# Reading a minibinder's interface with endoribonuclease YbeY

The target, endoribonuclease YbeY from Hyphobacterium: MTPSFDLIVDAENWPPEDELLRVGGQAISSSLATLGLESSDAFCLLFTDDAEMQALNTQFRDKPSATNVLAFPAAASDAGFLGDIALGQETVFREAKEKSIPVIHHIAHLVVHGFLHLQGYDHQTEAEAEQMESLERLALQNMGIADPYEGDQQ

The starting design, a minibinder of 88 residues: MSRSEFLSAMGEVMRQFLRGVKNAKNIEEFTNLGFRLVMRFLRLIRLMKKNGLDVEEARERLYTFMKILAKLKPEFRALQARERERER

This is the structural model for those sequences.
Amino acid sequence: MTPSFDLIVDAENWPPEDELLRVGGQAISSSLATLGLESSDAFCLLFTDDAEMQALNTQFRDKPSATNVLAFPAAASDAGFLGDIALGQETVFREAKEKSIPVIHHIAHLVVHGFLHLQGYDHQTEAEAEQMESLERLALQNMGIADPYEGDQQ
Amino acid sequence: MSRSEFLSAMGEVMRQFLRGVKNAKNIEEFTNLGFRLVMRFLRLIRLMKKNGLDVEEARERLYTFMKILAKLKPEFRALQARERERER
Repeated sequence: MTPSFDLIVDAENWPPEDELLRVGGQAISSSLATLGLESSDAFCLLFTDDAEMQALNTQFRDKPSATNVLAFPAAASDAGFLGDIALGQETVFREAKEKSIPVIHHIAHLVVHGFLHLQGYDHQTEAEAEQMESLERLALQNMGIADPYEGDQQ
Repeated sequence: MSRSEFLSAMGEVMRQFLRGVKNAKNIEEFTNLGFRLVMRFLRLIRLMKKNGLDVEEARERLYTFMKILAKLKPEFRALQARERERER
């Protein structure tokens, strides 16, 4: 357990908590390194199910759908805290199967993705999407995780 | 910690949220504070489960707080509109 983040697991089929702690911590550390940043700020990771993700998305984003990851930056008054990231189990597992990758690698990718959103990155344009994808690839490479876009037929 | 102490800690989380909301400048900050409140409640409920405590009352409080958050949201949309008027 690292002192820099809290872990909440409230769905049954996620990988073991010690693996989630390791991959979550590595994803954040690698993302900071990729961005050239140093931080001891805290963050929180929630590993939940699609039903809870839909409830959170509806309550806080006014969108009545489930999603794979949600990120909520800390308020300015909350010094020492980066924000919260939540992942939905069924969608994450389905996507990993569709991509033919280990679920733990997909989790790492989505935590990196959520962290980049906490840092203000977005993907509303093609240029923004390419930038985020490039940073995600670098962060995963620093974790020793294969480029999730390698071998794309596209 | 006893169940009563966990429920008291939930009250402290709510008070921290209300203090933070007073300084929120827009709907996005309000939303992020609300989400953090929910995350802190879920953490307390998880700790109660780890200690073998019944969590039904804590879950009921979480649902109550989510209803409170929904009622406060229109007030913060009005704040956001007021900020836009000052910028024009």

The binder lays its second helix across the target's strands, near I8, C44, L46 and F72, while its third helix reaches target Q59 and F60. Around these largely nonpolar residues, the target presents acidic ones, including D6, E17, D78 and D84.

Every structure and outcome here comes from computation, and none from an assay. Each mutant is made from, and compared with, the best design so far, which we call the reference.

## 1. Position 46

Does R to Y at binder position 46 weaken or strengthen predicted binding? It strengthens it greatly.

In the second helix, the arginine lies against target I8, forms a salt bridge with E17 and hydrogen-bonds to the backbone of L7. Tyrosine packs against L7, I8, V9 and E17, and hydrogen-bonds to E17, while binder R43 takes over the backbone bond. The ring probably suits this strand because it covers nonpolar surface and still offers the acid a polar partner. This mutant becomes the reference.

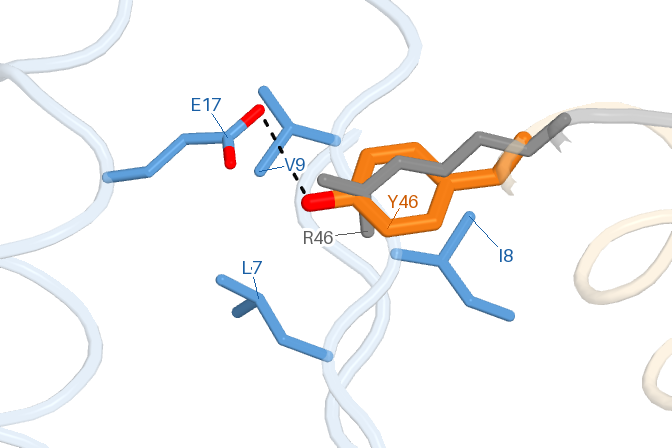
R to Y at position 46 beside target L7, I8, V9 and E17, with the old side chain gray, the new one orange and target residues blue. Each close-up shows one of several predicted models, with close polar atoms joined by dashes; the text follows the consensus of the predictions, so the two can differ.

## 2. Positions 42 and 49

Is binding tighter or looser after L to F at position 42 and K to R at position 49? Tighter, by prediction.

Phenylalanine keeps the leucine's contacts with target I8 and L46 and extends to D10, E52 and L56. Where lysine has no steady partner, arginine forms a salt bridge with target D10 and a hydrogen bond to the backbone of V9. Either the broader ring or the added polar contacts could be responsible. Both substitutions carry forward.

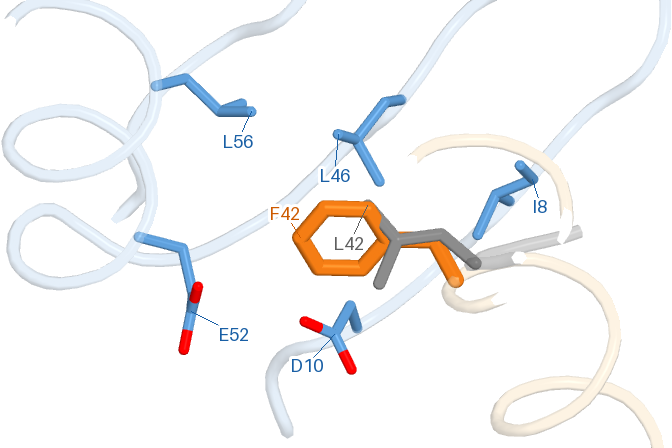
L to F at position 42, with target I8, D10, L46, E52 and L56.

## 3. Position 49

Would you expect R to M at position 49 to destabilise the complex? Yes, it is predicted to be less stable.

Methionine is long but uncharged, and it replaces neither the salt bridge to target D10 nor the bond to the V9 backbone. Binder F42 also loses touch with D10. This single substitution suggests that the arginine's charged, hydrogen-bonding tip matters, so the reference keeps it.

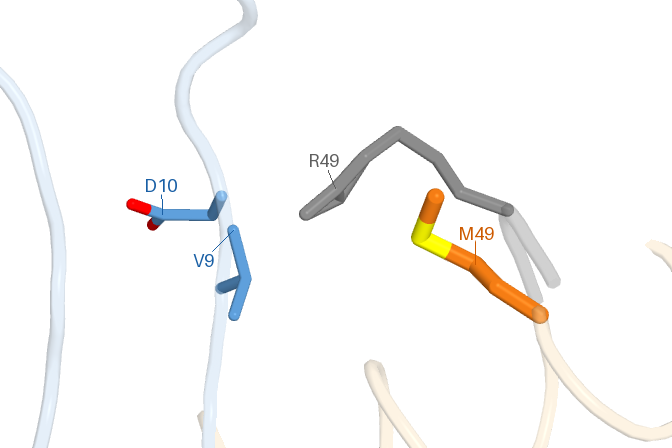
R to M at position 49, near target V9 and D10.

## 4. Positions 45 and 70

Is the mutant with I to R at position 45 and A to L at position 70 an improvement on the reference? No, it is a large step backward in predicted binding.

R45 gains a salt bridge to target D10, where isoleucine has no steady contact. However, binder F42 and R59 lose D10, and R49 loses the V9 backbone. In the third helix, A70 only grazes target Q59, and leucine finds no lasting partner. The new arginine may displace better arrangements around D10, though the leucine could also be at fault. Neither substitution is kept.

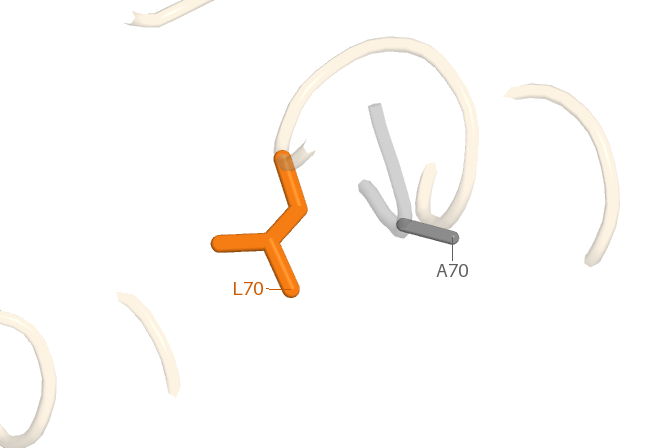
A to L at position 70, with the old binder laid onto the new pose and no target residue near enough to draw.

## 5. Positions 39 and 62

Do M to V at position 39 and L to M at position 62 weaken or strengthen binding? The prediction is that they strengthen it.

Valine retains the contact with target D84 and trades target L46 for C44. Binder position 62 has no steady target contact before or after. Elsewhere, binder N32 and L33 settle against target P73 and A75, and binder R59 gains a salt bridge to E52. A compact side chain at 39 may seat the helix better, but we cannot separate the two effects. This mutant is the new reference.

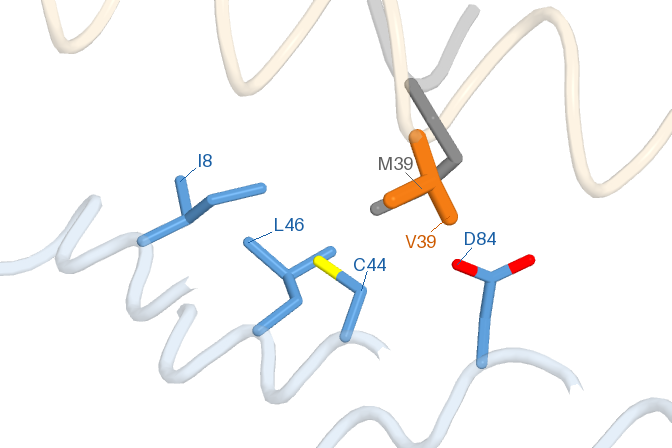
M to V at position 39, with target I8, C44, L46 and D84.

## 6. Positions 31 and 36

Tighter or looser after T to N at position 31 and R to H at position 36? Neither, really, in the computed result.

Asparagine keeps the threonine's contact with target F60 but loses F72. Histidine stays against target F81, exchanges the arginine's salt bridge to D84 for a hydrogen bond, and reaches F72, G83 and the backbone of P73. Binder N32 and L33 lose their packing, so gains and losses may cancel. The reference stands.

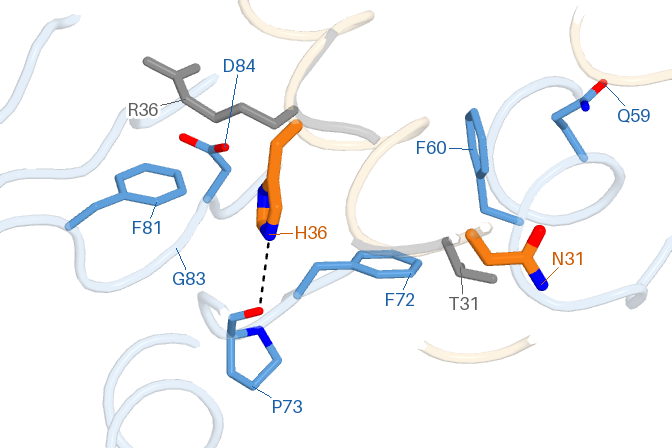
R to H at position 36 and T to N at position 31, with target Q59, F60, F72, P73, F81, G83 and D84.

## 7. Positions 36 and 59

Should R to K at both positions 36 and 59 destabilise the complex? Yes, the modelled complex is likely destabilised.

K36 still touches target F81, but its salt bridge moves from D84 to D78. Binder K59 holds neither of the arginine's partners, target D10 and E52. Charge alone is evidently not enough in at least one of these places, perhaps because lysine lacks arginine's broad hydrogen-bonding tip. Both arginines stay.

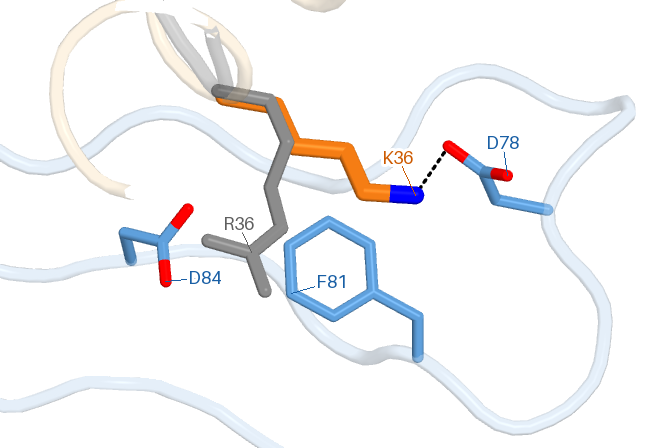
R to K at position 36, with target D78, F81 and D84.

## 8. Position 35

Does F to Y at position 35 improve on the reference? No, predicted binding falls sharply.

The phenylalanine sits among target L56, F60, F72 and D84. Tyrosine keeps the nonpolar neighbours and hydrogen-bonds to the backbone of target R61, but loses D84. Binder T31 also loses F72, and M66 loses its backbone hydrogen bond to target Q59. The pocket probably cannot take a hydroxyl without shifting the surrounding fit. We keep phenylalanine.

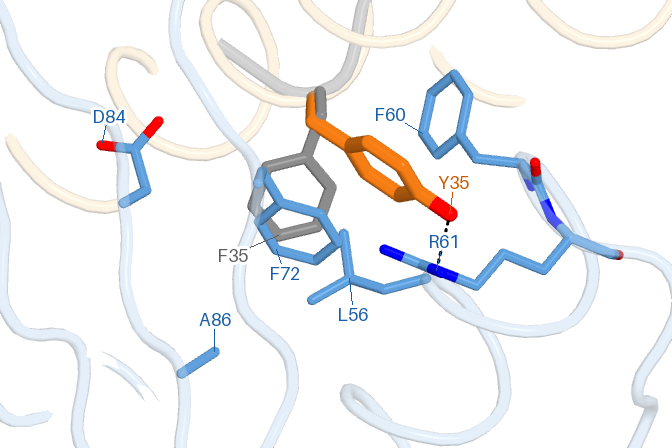
F to Y at position 35, with target L56, F60, R61, F72, D84 and A86.

## 9. Positions 15 and 36

Do R to E at position 15 and R to H at position 36 weaken or strengthen binding? Neither; predicted binding is steady.

Position 15, in the first helix, has no steady target contact with either charge. Histidine again packs against target F81 and hydrogen-bonds to D84 in place of the salt bridge. With two such mutants level with the reference, a salt bridge at 36 looks dispensable. The reference is unchanged.

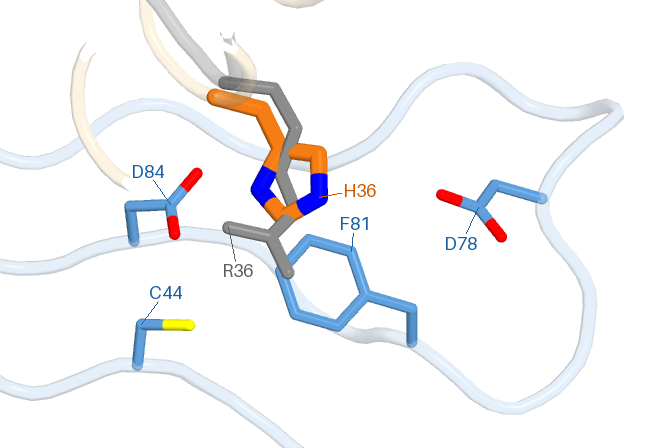
R to H at position 36, with target C44, D78, F81 and D84.

## 10. Position 31

Is binding tighter or looser after T to W at position 31? Much looser, the prediction says.

Threonine touches target F60 and F72, whereas tryptophan touches only F60, and binder M66 loses its bond to target Q59. The mutant with asparagine here also loses F72 without a net penalty, so that loss is an unlikely explanation by itself. Tryptophan's bulk is the more plausible problem. Threonine stays.

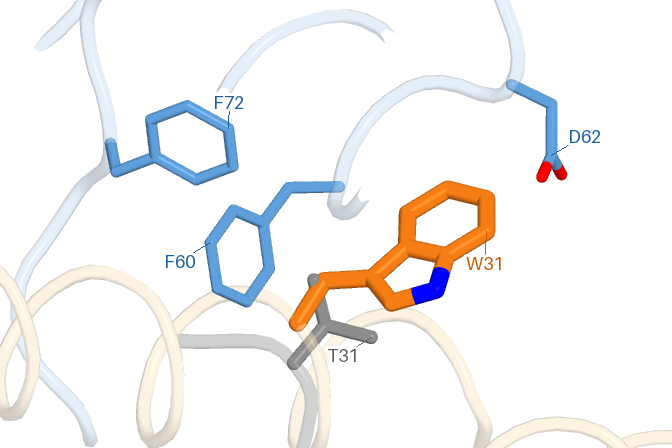
T to W at position 31, with target F60, D62 and F72.

## 11. Position 20

Would you expect G to K at position 20 to destabilise the complex? No, its computed stability stays about the same.

Glycine has no steady target contact, and lysine reaches from the first helix to form a salt bridge with target D78. An ion pair with a loop residue may be too exposed to water to add much. The substitution is not adopted.

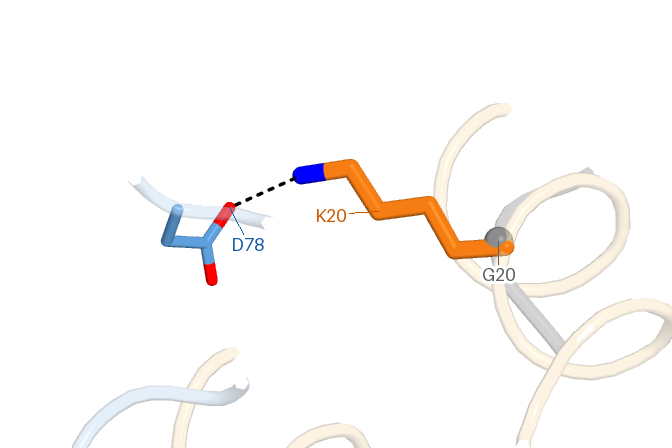
G to K at position 20, with target D78.

## 12. Positions 29 and 32

Is the mutant with E to K at position 29 and N to Y at position 32 an improvement? No, it is predicted to be a step backward.

E29 just brushes target A76, and lysine makes no steady contact. Tyrosine gives up the asparagine's contact with target P73 to pack against F72, A74, A75 and D78, hydrogen-bonding to the last. Meanwhile binder L33 loses A75, and binder R59 loses E52. The ring may disturb the fit, but the charge reversal could matter too. The reference stands.

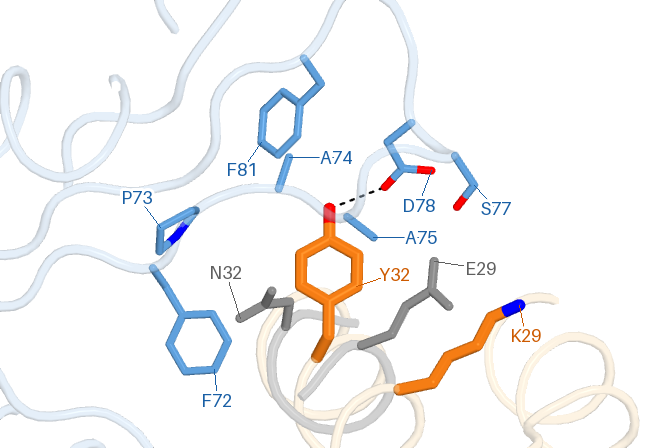
N to Y at position 32 and E to K at position 29, with target F72, P73, A74, A75, S77, D78 and F81.

## 13. Positions 32 and 43

Do N to A at position 32 and R to K at position 43 weaken or strengthen binding? Neither; it is modelled as holding level.

Alanine touches target A75 instead of P73. Lysine preserves the arginine's packing against target D6 and I8 and its salt bridge to D6, and adds a bond to the L7 backbone. Either basic residue seems able to serve here. Neither substitution carries forward.

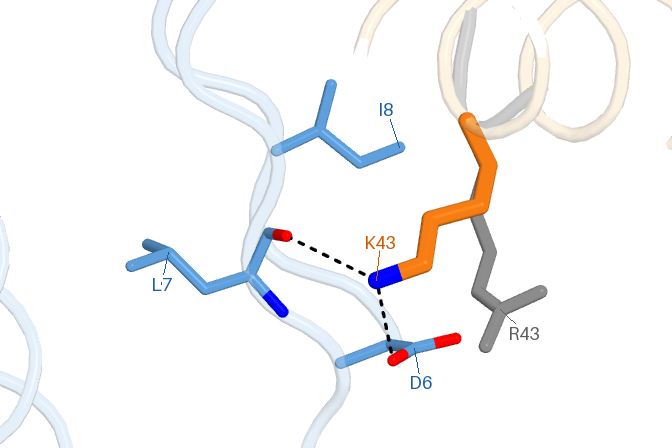
R to K at position 43, with target D6, L7 and I8.

## 14. Positions 34 and 46

Tighter or looser after G to D at position 34 and Y to W at position 46? Far looser, by prediction.

This mutant has no reliably predicted placement on the target, so we cannot read its contacts. In the reference, G34 lies just within reach of target F60, and Y46 packs along I8 and V9 and hydrogen-bonds to E17. Aspartate could put a charge against an aromatic ring, and tryptophan could be too large, but either explanation is conjecture. Both are dropped.

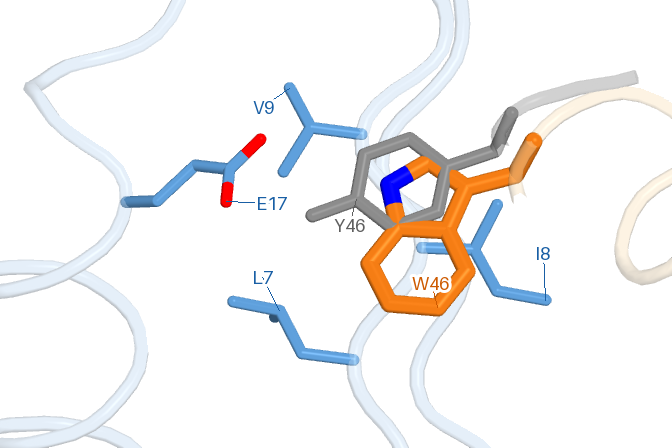
Y to W at position 46, with target L7, I8, V9 and E17.

## 15. Position 62

Would you expect M to K at position 62 to destabilise the complex? No, predicted stability is much the same.

Methionine has no steady target contact, while lysine forms a salt bridge with target E52. Binder R59 loses its own bridge to E52, so one partner seems simply to replace another. The reference keeps methionine.

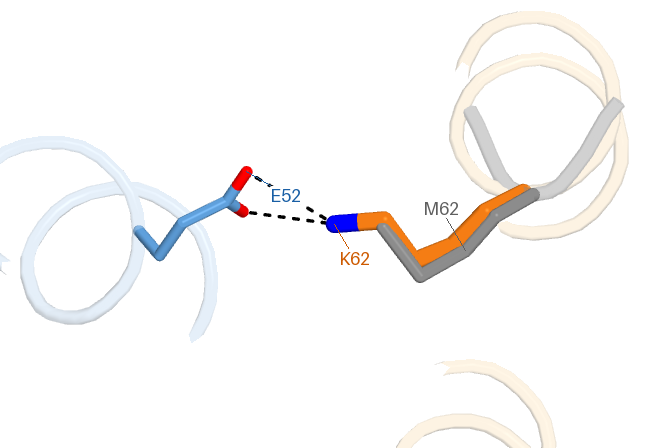
M to K at position 62, with target E52.

## What the target wants

The best design is the fifth mutant, with this sequence: MSRSEFLSAMGEVMRQFLRGVKNAKNIEEFTNLGFRLVVRFFRLIYLMRKNGLDVEEARERMYTFMKILAKLKPEFRALQARERERER

It differs from the start by M to V at position 39, L to F at 42, R to Y at 46, K to R at 49 and L to M at 62. Its interface is confidently modelled, and its predicted binding is far better than the starting design's.

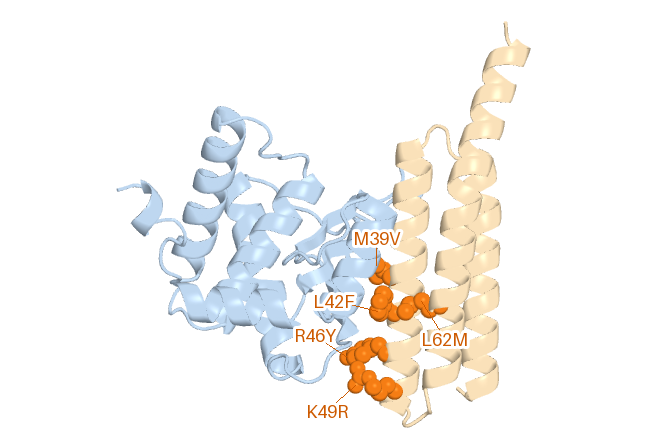
The whole final complex, with the target pale blue, the binder pale orange and the side chains that differ from the start as orange spheres.

The predictions favor an interface carried by aromatic rings on the binder's second helix. Position 35 wants phenylalanine among target L56, F60 and F72, and position 46 wants tyrosine along I8 and V9, with its hydroxyl available to E17. Phenylalanine at 42 and valine at 39 fill in between, although each arrives with a second substitution.

Around this core, the predictions favor arginine at binder position 49, by target V9 and D10, and probably at 59, by D10 and E52. Arginine or lysine appears to suit 43, and arginine or histidine suits 36.

They argue against a hydroxyl on the ring at 35, great bulk at 31 and a nonpolar replacement at 49. Less certainly, they warn against crowding target D10, placing a large ring at 32, or combining an acid at 34 with tryptophan at 46. Added lysines at 20 and 62 bring salt bridges without a predicted gain, so a new contact is best judged together with whatever it displaces.